Q: A histidine sits beside an arginine in a loop of the target, a DNA-binding protein from Pseudomonadota. How does the starting minibinder meet this site?

The target: MAFDLGSALRSLKPQRRTGGLERRPDSALSWAGDQPPVGSTLLLDTSVYLDVLQGRTPEVVDDLLTYRLCHHSAVCLAELSHVFGRLDPAHPRTKPVLKVVADTIDDIPAHRLHAPDATAWGRAGMLAGLLFRLSHLPKGEGHERRVLNDALIFHQAGLLGATVLTGNVGDFDYLSQLVPSVGVIFYRSAPGLHP

The starting binder: SVEELVEEAEREALRVIRNLSEIMKSNPNIGYIRFRLSKLRQFLLDFELYLRNPELLPFARRAAERIVRFISEVDFSESFKELMREALSLFNE

This is the structural model for those sequences.
Amino acid sequence: MAFDLGSALRSLKPQRRTGGLERRPDSALSWAGDQPPVGSTLLLDTSVYLDVLQGRTPEVVDDLLTYRLCHHSAVCLAELSHVFGRLDPAHPRTKPVLKVVADTIDDIPAHRLHAPDATAWGRAGMLAGLLFRLSHLPKGEGHERRVLNDALIFHQAGLLGATVLTGNVGDFDYLSQLVPSVGVIFYRSAPGLHP
Amino acid sequence: SVEELVEEAEREALRVIRNLSEIMKSNPNIGYIRFRLSKLRQFLLDFELYLRNPELLPFARRAAERIVRFISEVDFSESFKELMREALSLFNE
């Protein structure tokens, strides 16, 4: 399917948006601790997988992950898979880390793993560019790539009718302000239980 | 019936999650164990979907094998282990 630029421009209207984005106060955000354990389907941001693997999920997030149906983005799959190429084979902790990451990936059912299509890439790219212009994020290619990945996940949640669960409060607060129809549940990571 | 089996297995999985959270608060891996148990729960919620869709059956068989190995690594009750082995055997037919 070819990308419909006209439809994307009419939906987002990026060149009509001139006001800067500011982070909202915590009272304006939907927090995991204020959510019932059962509710809307979730789409997990990469921060959730990392926090789970590192033992940094608050109990209220563990409850959400236990009781709610979770969808998974191929964007997160790509980020998780990165460690298999990146980690030093000689390091004694590499094999245990790779095992838990492999288990995490292998637990994802195919029908709940969603790859962005060309339309998702185009719309997410447009959204990411707008976010970068209005939010005054630090300039640099690393920031733009993270914003693109977050915009992809955010767009996919909209397509699925799912709520994003994220520990990345900054990026997703901005995304939520730009496209309020997509729900986001925020949390802040806790210190790991193992000192 | 499959529906009753799935409902009992779900109640048992949630009971195990709560029990592990109480007993193993100092366990550095409790969040990871809970996350893997949530995938077991999601597998059970998809039980009928797998039975009705042959294209998903290879994944379901591998998932069942992974679940059997996982429950041997965590101290589940023997009645829960037997319930899970019975339910998962439906994918070997």

A: Its second helix runs from a hydrophobic patch around target Val52 to that loop's His111 and Arg112, while its third faces the target's acidic Asp103, Asp106 and Asp107. All structures and outcomes here are computed, with no measurements behind them.

Q: Is the binder replacement p.Arg66Leu predicted to sacrifice binding strength?

A: Yes, predicted strength drops. Binder Arg66, on the third helix, forms salt bridges with those aspartates. Leucine gives no reliable pose, plausibly because it offers an acidic surface neither charge nor side-chain hydrogen bonds.

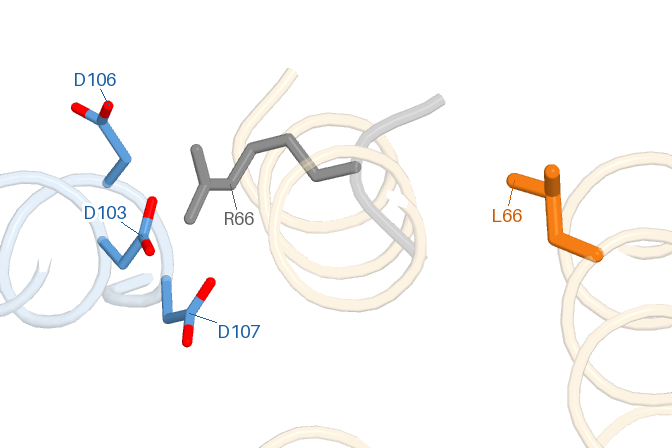
The p.Arg66Leu variant is laid onto the earlier pose, with the old side chain gray, the new one orange, and target Asp103, Asp106 and Asp107 blue. The close-ups each come from a single predicted structure, whose polar contacts are dashed; a bond that most other predictions lack is treated as absent in the text.

Q: Tell me whether p.Gln42Leu affects modelled binding.

A: It seems to: modelled binding weakens. On the second helix, binder Gln42 hydrogen-bonds to the backbone of target Arg68 and rests against Leu69. The variant's placement is uncertain, but leucine's side chain cannot make that bond.

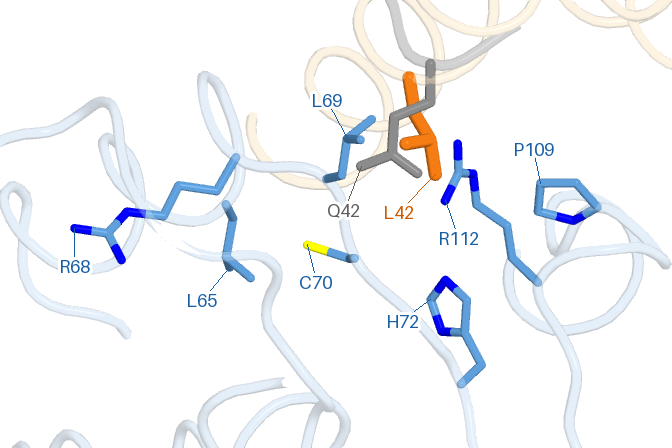
The replacement p.Gln42Leu appears with target Arg68, Leu69, Cys70 and Arg112.

Q: If the binder carried p.Arg36Pro/p.Arg41Pro, would its predicted binding get stronger?

A: No, it is expected to weaken instead. Binder Arg36 pairs with target Asp103 and Asp107, and binder Arg41 bonds to the target backbone at Thr66 and Tyr67. No dependable pose emerges; the prolines remove those side chains and probably distort the second helix.

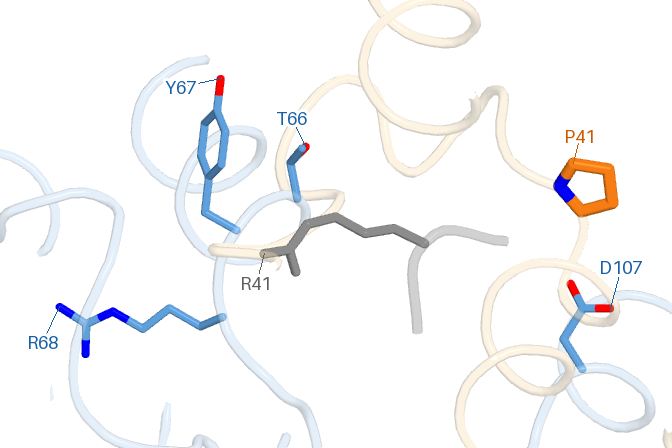
The variant is overlaid on the earlier pose, showing p.Arg41Pro with target Thr66, Tyr67 and Arg68.

Q: Up, down or flat: how does p.Ile67Tyr affect computed binding?

A: Up, by a large predicted margin, making this the best design so far. On the third helix, binder Ile67 has no lasting contact, whereas tyrosine lies against target Asp107 and hydrogen-bonds to it. Its reach and hydroxyl apparently outweigh polar contacts lost by binder Arg34 and Ser38.

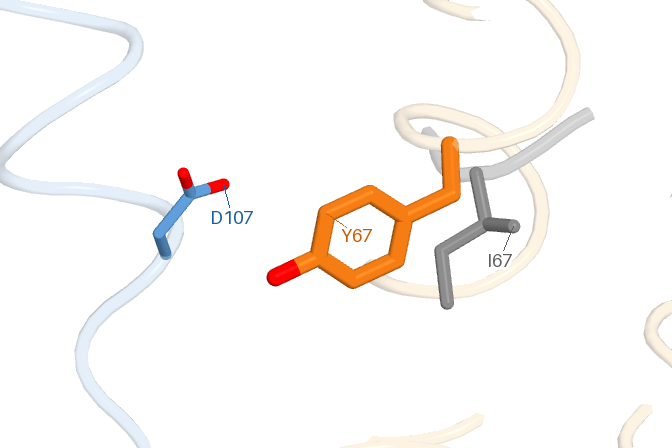
The replacement p.Ile67Tyr appears with target Asp107.

Q: Does p.Asp46Arg retain less predicted affinity than the best design so far?

A: Yes, it is predicted to retain far less. Binder Asp46, on the second helix, hydrogen-bonds to target His111 and forms a salt bridge with Arg112. The variant cannot be placed reliably, and repulsion between the arginines is a likely cause.

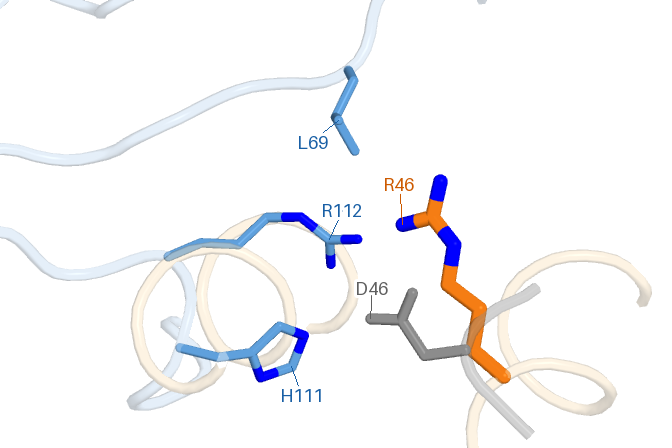
The p.Asp46Arg variant is laid onto the earlier pose beside target Leu69, His111 and Arg112.

Q: What's the likely effect of p.Arg41Met/p.Tyr67Ala?

A: A large loss in predicted binding. Binder Met41 touches target Thr66 without arginine's bond to its backbone, and binder Ala67 loses hold of target Asp107. Either could be responsible, and a regained bond from binder Gln42 to the target backbone does not compensate.

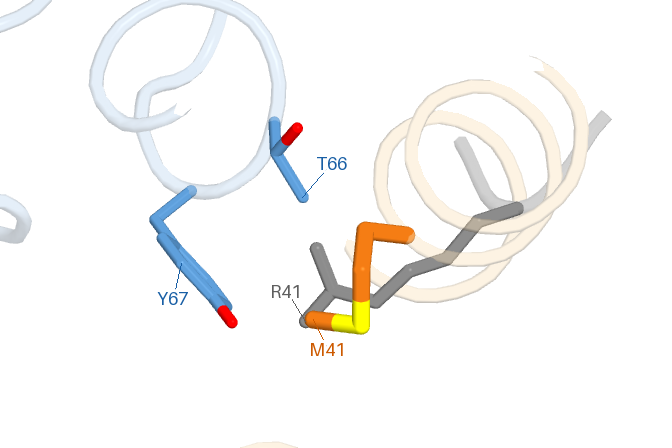
The replacement p.Arg41Met is shown with target Thr66 and Tyr67.

Q: Does p.Arg66Lys/p.Tyr67Asn sacrifice modelled strength?

A: Yes, modelled strength falls steeply. Binder Arg66 engages target Asp106 and Asp107, and binder Tyr67 also bonds to Asp107. Lysine keeps the charge and asparagine is polar, so reach and shape may matter, though there is no trustworthy pose to confirm it.

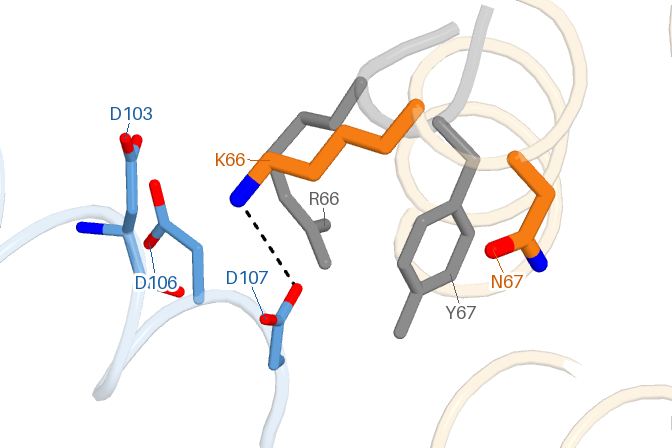
The replacements p.Arg66Lys/p.Tyr67Asn appear with target Asp103, Asp106 and Asp107.

Q: Tell me whether p.Ile17Thr/p.Phe35His/p.Tyr50Leu affects predicted binding.

A: It seems to: predicted binding weakens greatly. Binder Phe35 nestles among target Leu44, Val52 and Leu65, while the more polar histidine keeps only Val52. Binder positions 17 and 50 now merely graze their target partners, Thr66 and His111 respectively. Poorer packing probably explains it, with no single replacement isolated.

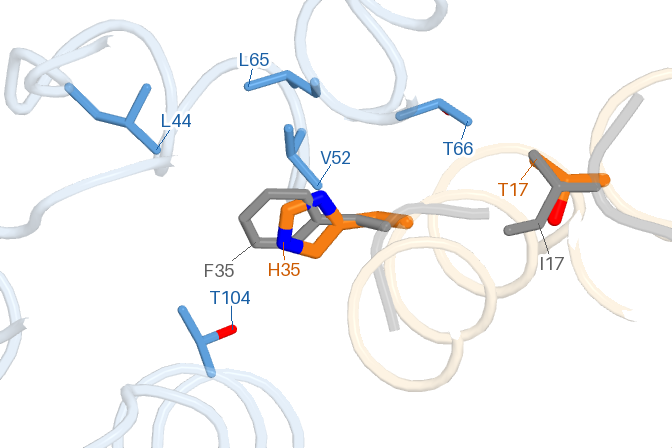
The replacements p.Ile17Thr/p.Phe35His appear with target Leu44, Val52, Leu65 and Thr66.

Q: With p.Glu22Arg/p.Glu65Arg, would computed binding get stronger?

A: No, it is expected to stay about the same, and neither is kept. These binder positions, on the first and third helices, make no stable target contact with either charge. A hydrogen bond from binder Arg18 to target Tyr67 disappears without evident cost.

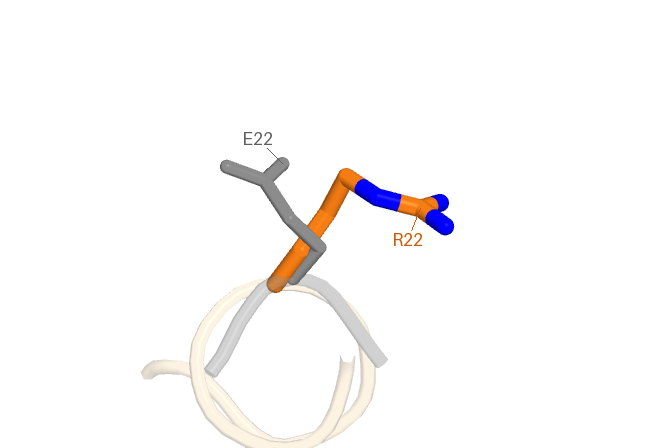
The replacement p.Glu22Arg is shown with no target residue near enough to draw.

Q: Up, down or flat: where does p.Gly31Tyr send predicted binding?

A: Down, in the prediction. Binder Gly31, early in the second helix, only brushes target Val52. Tyrosine reaches target Gly55 and His194, but binder Phe35 loses target Leu44, suggesting that the added bulk disturbs nearby packing.

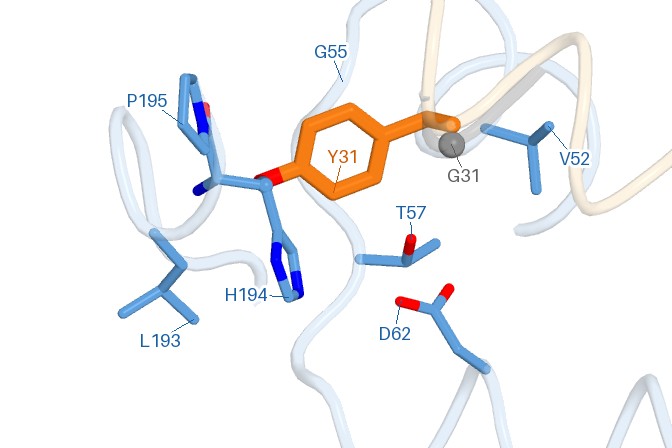
The replacement p.Gly31Tyr appears with target Val52, Gly55 and His194.

Q: Does p.Gln42Glu/p.Phe59Glu retain less modelled affinity than the best design so far?

A: No, it is modelled to hold more, and both replacements carry forward. Binder Glu42 stays against target Leu69 and adds a hydrogen bond to the Cys70 backbone. On the third helix, binder Glu59 bonds to the backbone of target Ala110, where phenylalanine has no steady partner. Carboxylates accept hydrogen bonds from backbone amides, which may suit these loops, but the credit cannot be divided.

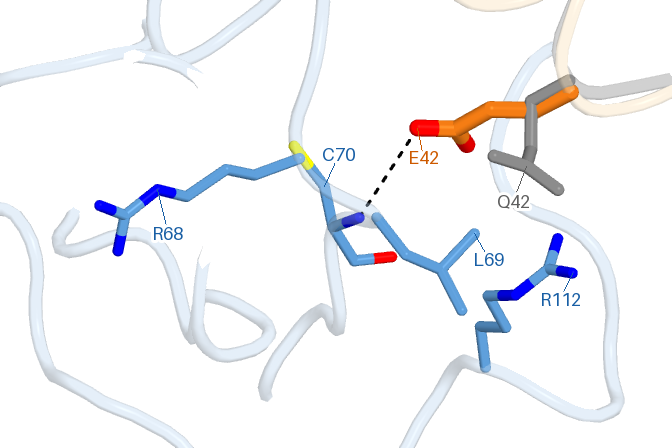
The replacement p.Gln42Glu is shown with target Arg68, Leu69, Cys70 and Arg112.

Q: What's the likely effect of p.Glu22Arg alone?

A: Likely no real change in predicted binding, so it is left out. Neither side chain at binder position 22 engages the target, as in the earlier round.

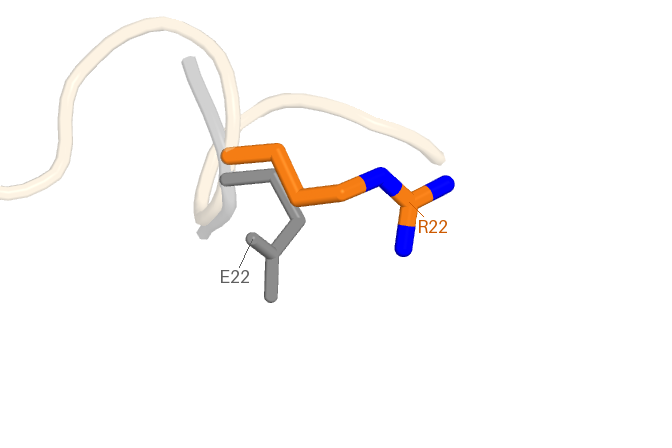
The replacement p.Glu22Arg appears without any target residue in drawing range.

Q: Does p.Tyr50Ile/p.Glu59Arg sacrifice computed strength?

A: Yes, computed strength falls sharply. Binder Tyr50 rests on target His111, a contact isoleucine loses. Binder Arg59 touches target Ala110 but lacks glutamate's bond to its backbone. Both losses may contribute.

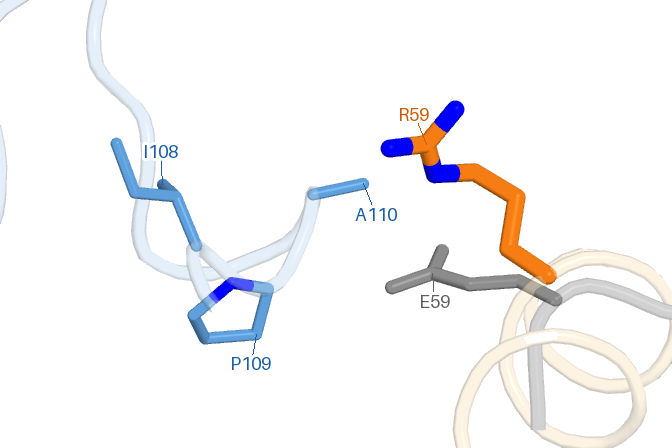
The replacement p.Glu59Arg appears with target Ile108, Pro109 and Ala110.

Q: Tell me whether p.Lys39Leu affects modelled binding.

A: It seems to: modelled binding becomes much weaker. Leucine, like binder Lys39 in the middle of the second helix, touches target Asp107, but the binder shifts. It gains contacts around target Val52 while losing first-helix packing and the bond from its Tyr32 to target Asp103. A positive charge beside Asp107 may help hold the alignment.

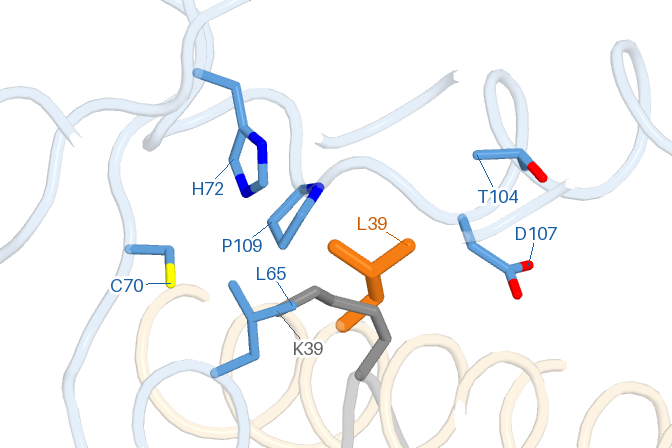
The replacement p.Lys39Leu is shown with target Cys70, His72 and Asp107.

Q: If the binder carried p.Glu10Arg/p.Ser38Ile/p.Lys39Arg, would predicted binding get stronger?

A: Yes, it is predicted to strengthen, and all three join the best design so far. Binder Ile38 presses against target Leu65 and Thr66, which serine hardly reaches. Binder Arg39 keeps the charge beside target Asp107 and extends to Cys70, while binder Phe35 trades target Leu65 for Tyr49 and Thr104. Binder position 10 stays out of contact, so fuller packing at 38 and 39 is the likelier explanation, though neither is isolated.

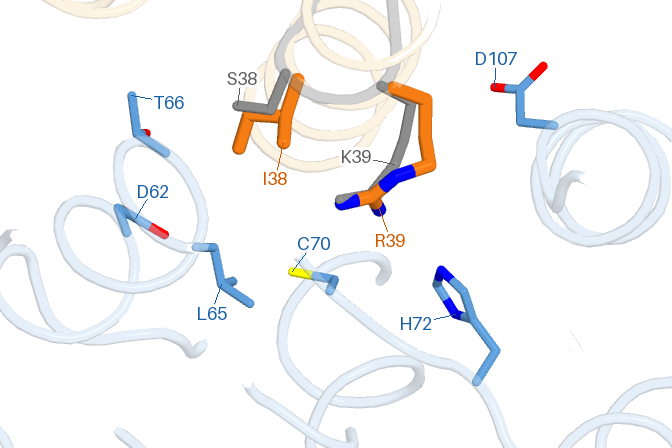
The replacements p.Ser38Ile/p.Lys39Arg appear with target Leu65, Thr66, Cys70 and Asp107.

Q: Up, down or flat: how does p.Ile17Gln/p.Glu42Gln affect computed binding?

A: Down, by a wide computed margin. On the first helix, binder position 17 swaps packing against target Thr66 for a hydrogen bond. Binder Gln42 bonds to the target backbone at Leu65 and Arg68, giving up Leu69 and Cys70, and binder Phe35 loses target Leu44 and Tyr49. The new hydrogen bonds apparently cannot make up for what is lost.

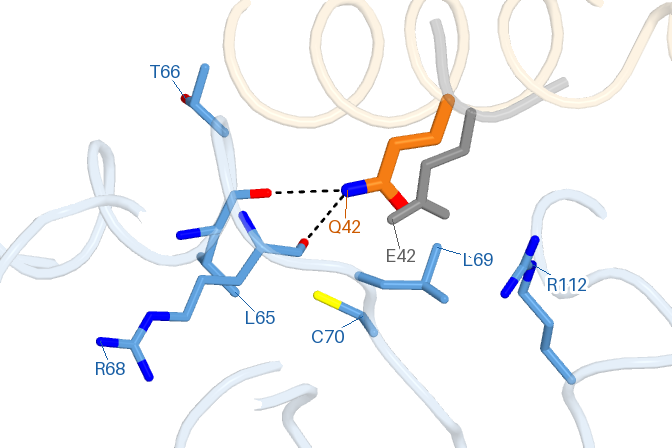
The replacement p.Glu42Gln is shown with target Leu65, Arg68, Leu69 and Cys70.

Q: Does p.Tyr32Leu retain less predicted affinity than the best design so far?

A: Yes, much less is predicted. Binder Tyr32, on the second helix, lies against target Leu53, Val100 and Asp103 and hydrogen-bonds to Lys99 and Asp103. Leucine keeps only Val100. A ring tipped with a hydroxyl seems to suit this border between hydrophobic and charged surface.

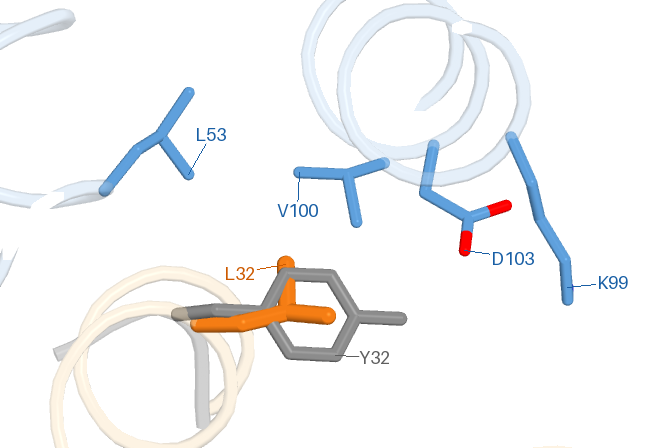
The replacement p.Tyr32Leu appears with target Leu53, Lys99, Val100 and Asp103.

Q: Which design ranks highest overall?

A: The one carrying p.Glu10Arg/p.Ser38Ile/p.Lys39Arg/p.Gln42Glu/p.Phe59Glu/p.Ile67Tyr. Its predicted binding is far better than the starting binder's, and its interface is modelled with confidence.

Its sequence: SVEELVEEARREALRVIRNLSEIMKSNPNIGYIRFRLIRLREFLLDFELYLRNPELLPEARRAAERYVRFISEVDFSESFKELMREALSLFNE

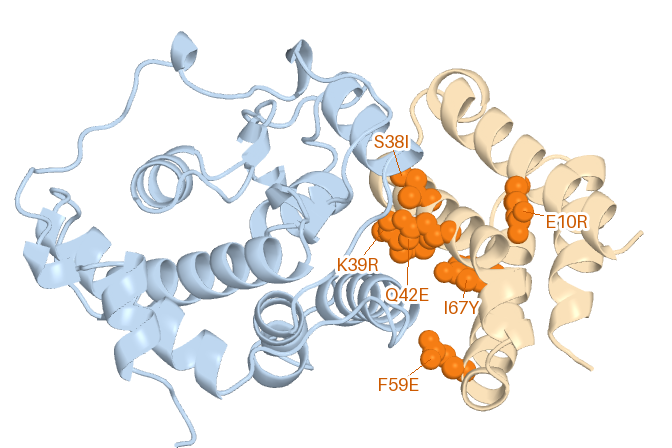
The whole final complex shows the target in pale blue and the binder in pale orange, with side chains that differ from the start as orange spheres.

Q: What does this target want from a binder?

A: At the target's acidic helix, the predictions favor binder tyrosines at 32 and 67, arginine at 66 and a positive side chain at 39, each supported by a single replacement. They also favor aspartate at binder position 46, facing target His111 and Arg112.

With less certainty, because the replacements come in groups, they favor binder Phe35 in the hydrophobic patch, isoleucines at 17 and 38 beside target Thr66, tyrosine at 50 against target His111, and glutamates at 42 and 59 to bond with the target's loop backbone.

Binder position 22 tolerates either charge. The predictions disfavor prolines in the second helix, a bulky ring at 31, a positive charge at 46, and leucine in place of the polar or charged side chains at 32, 39, 42 and 66.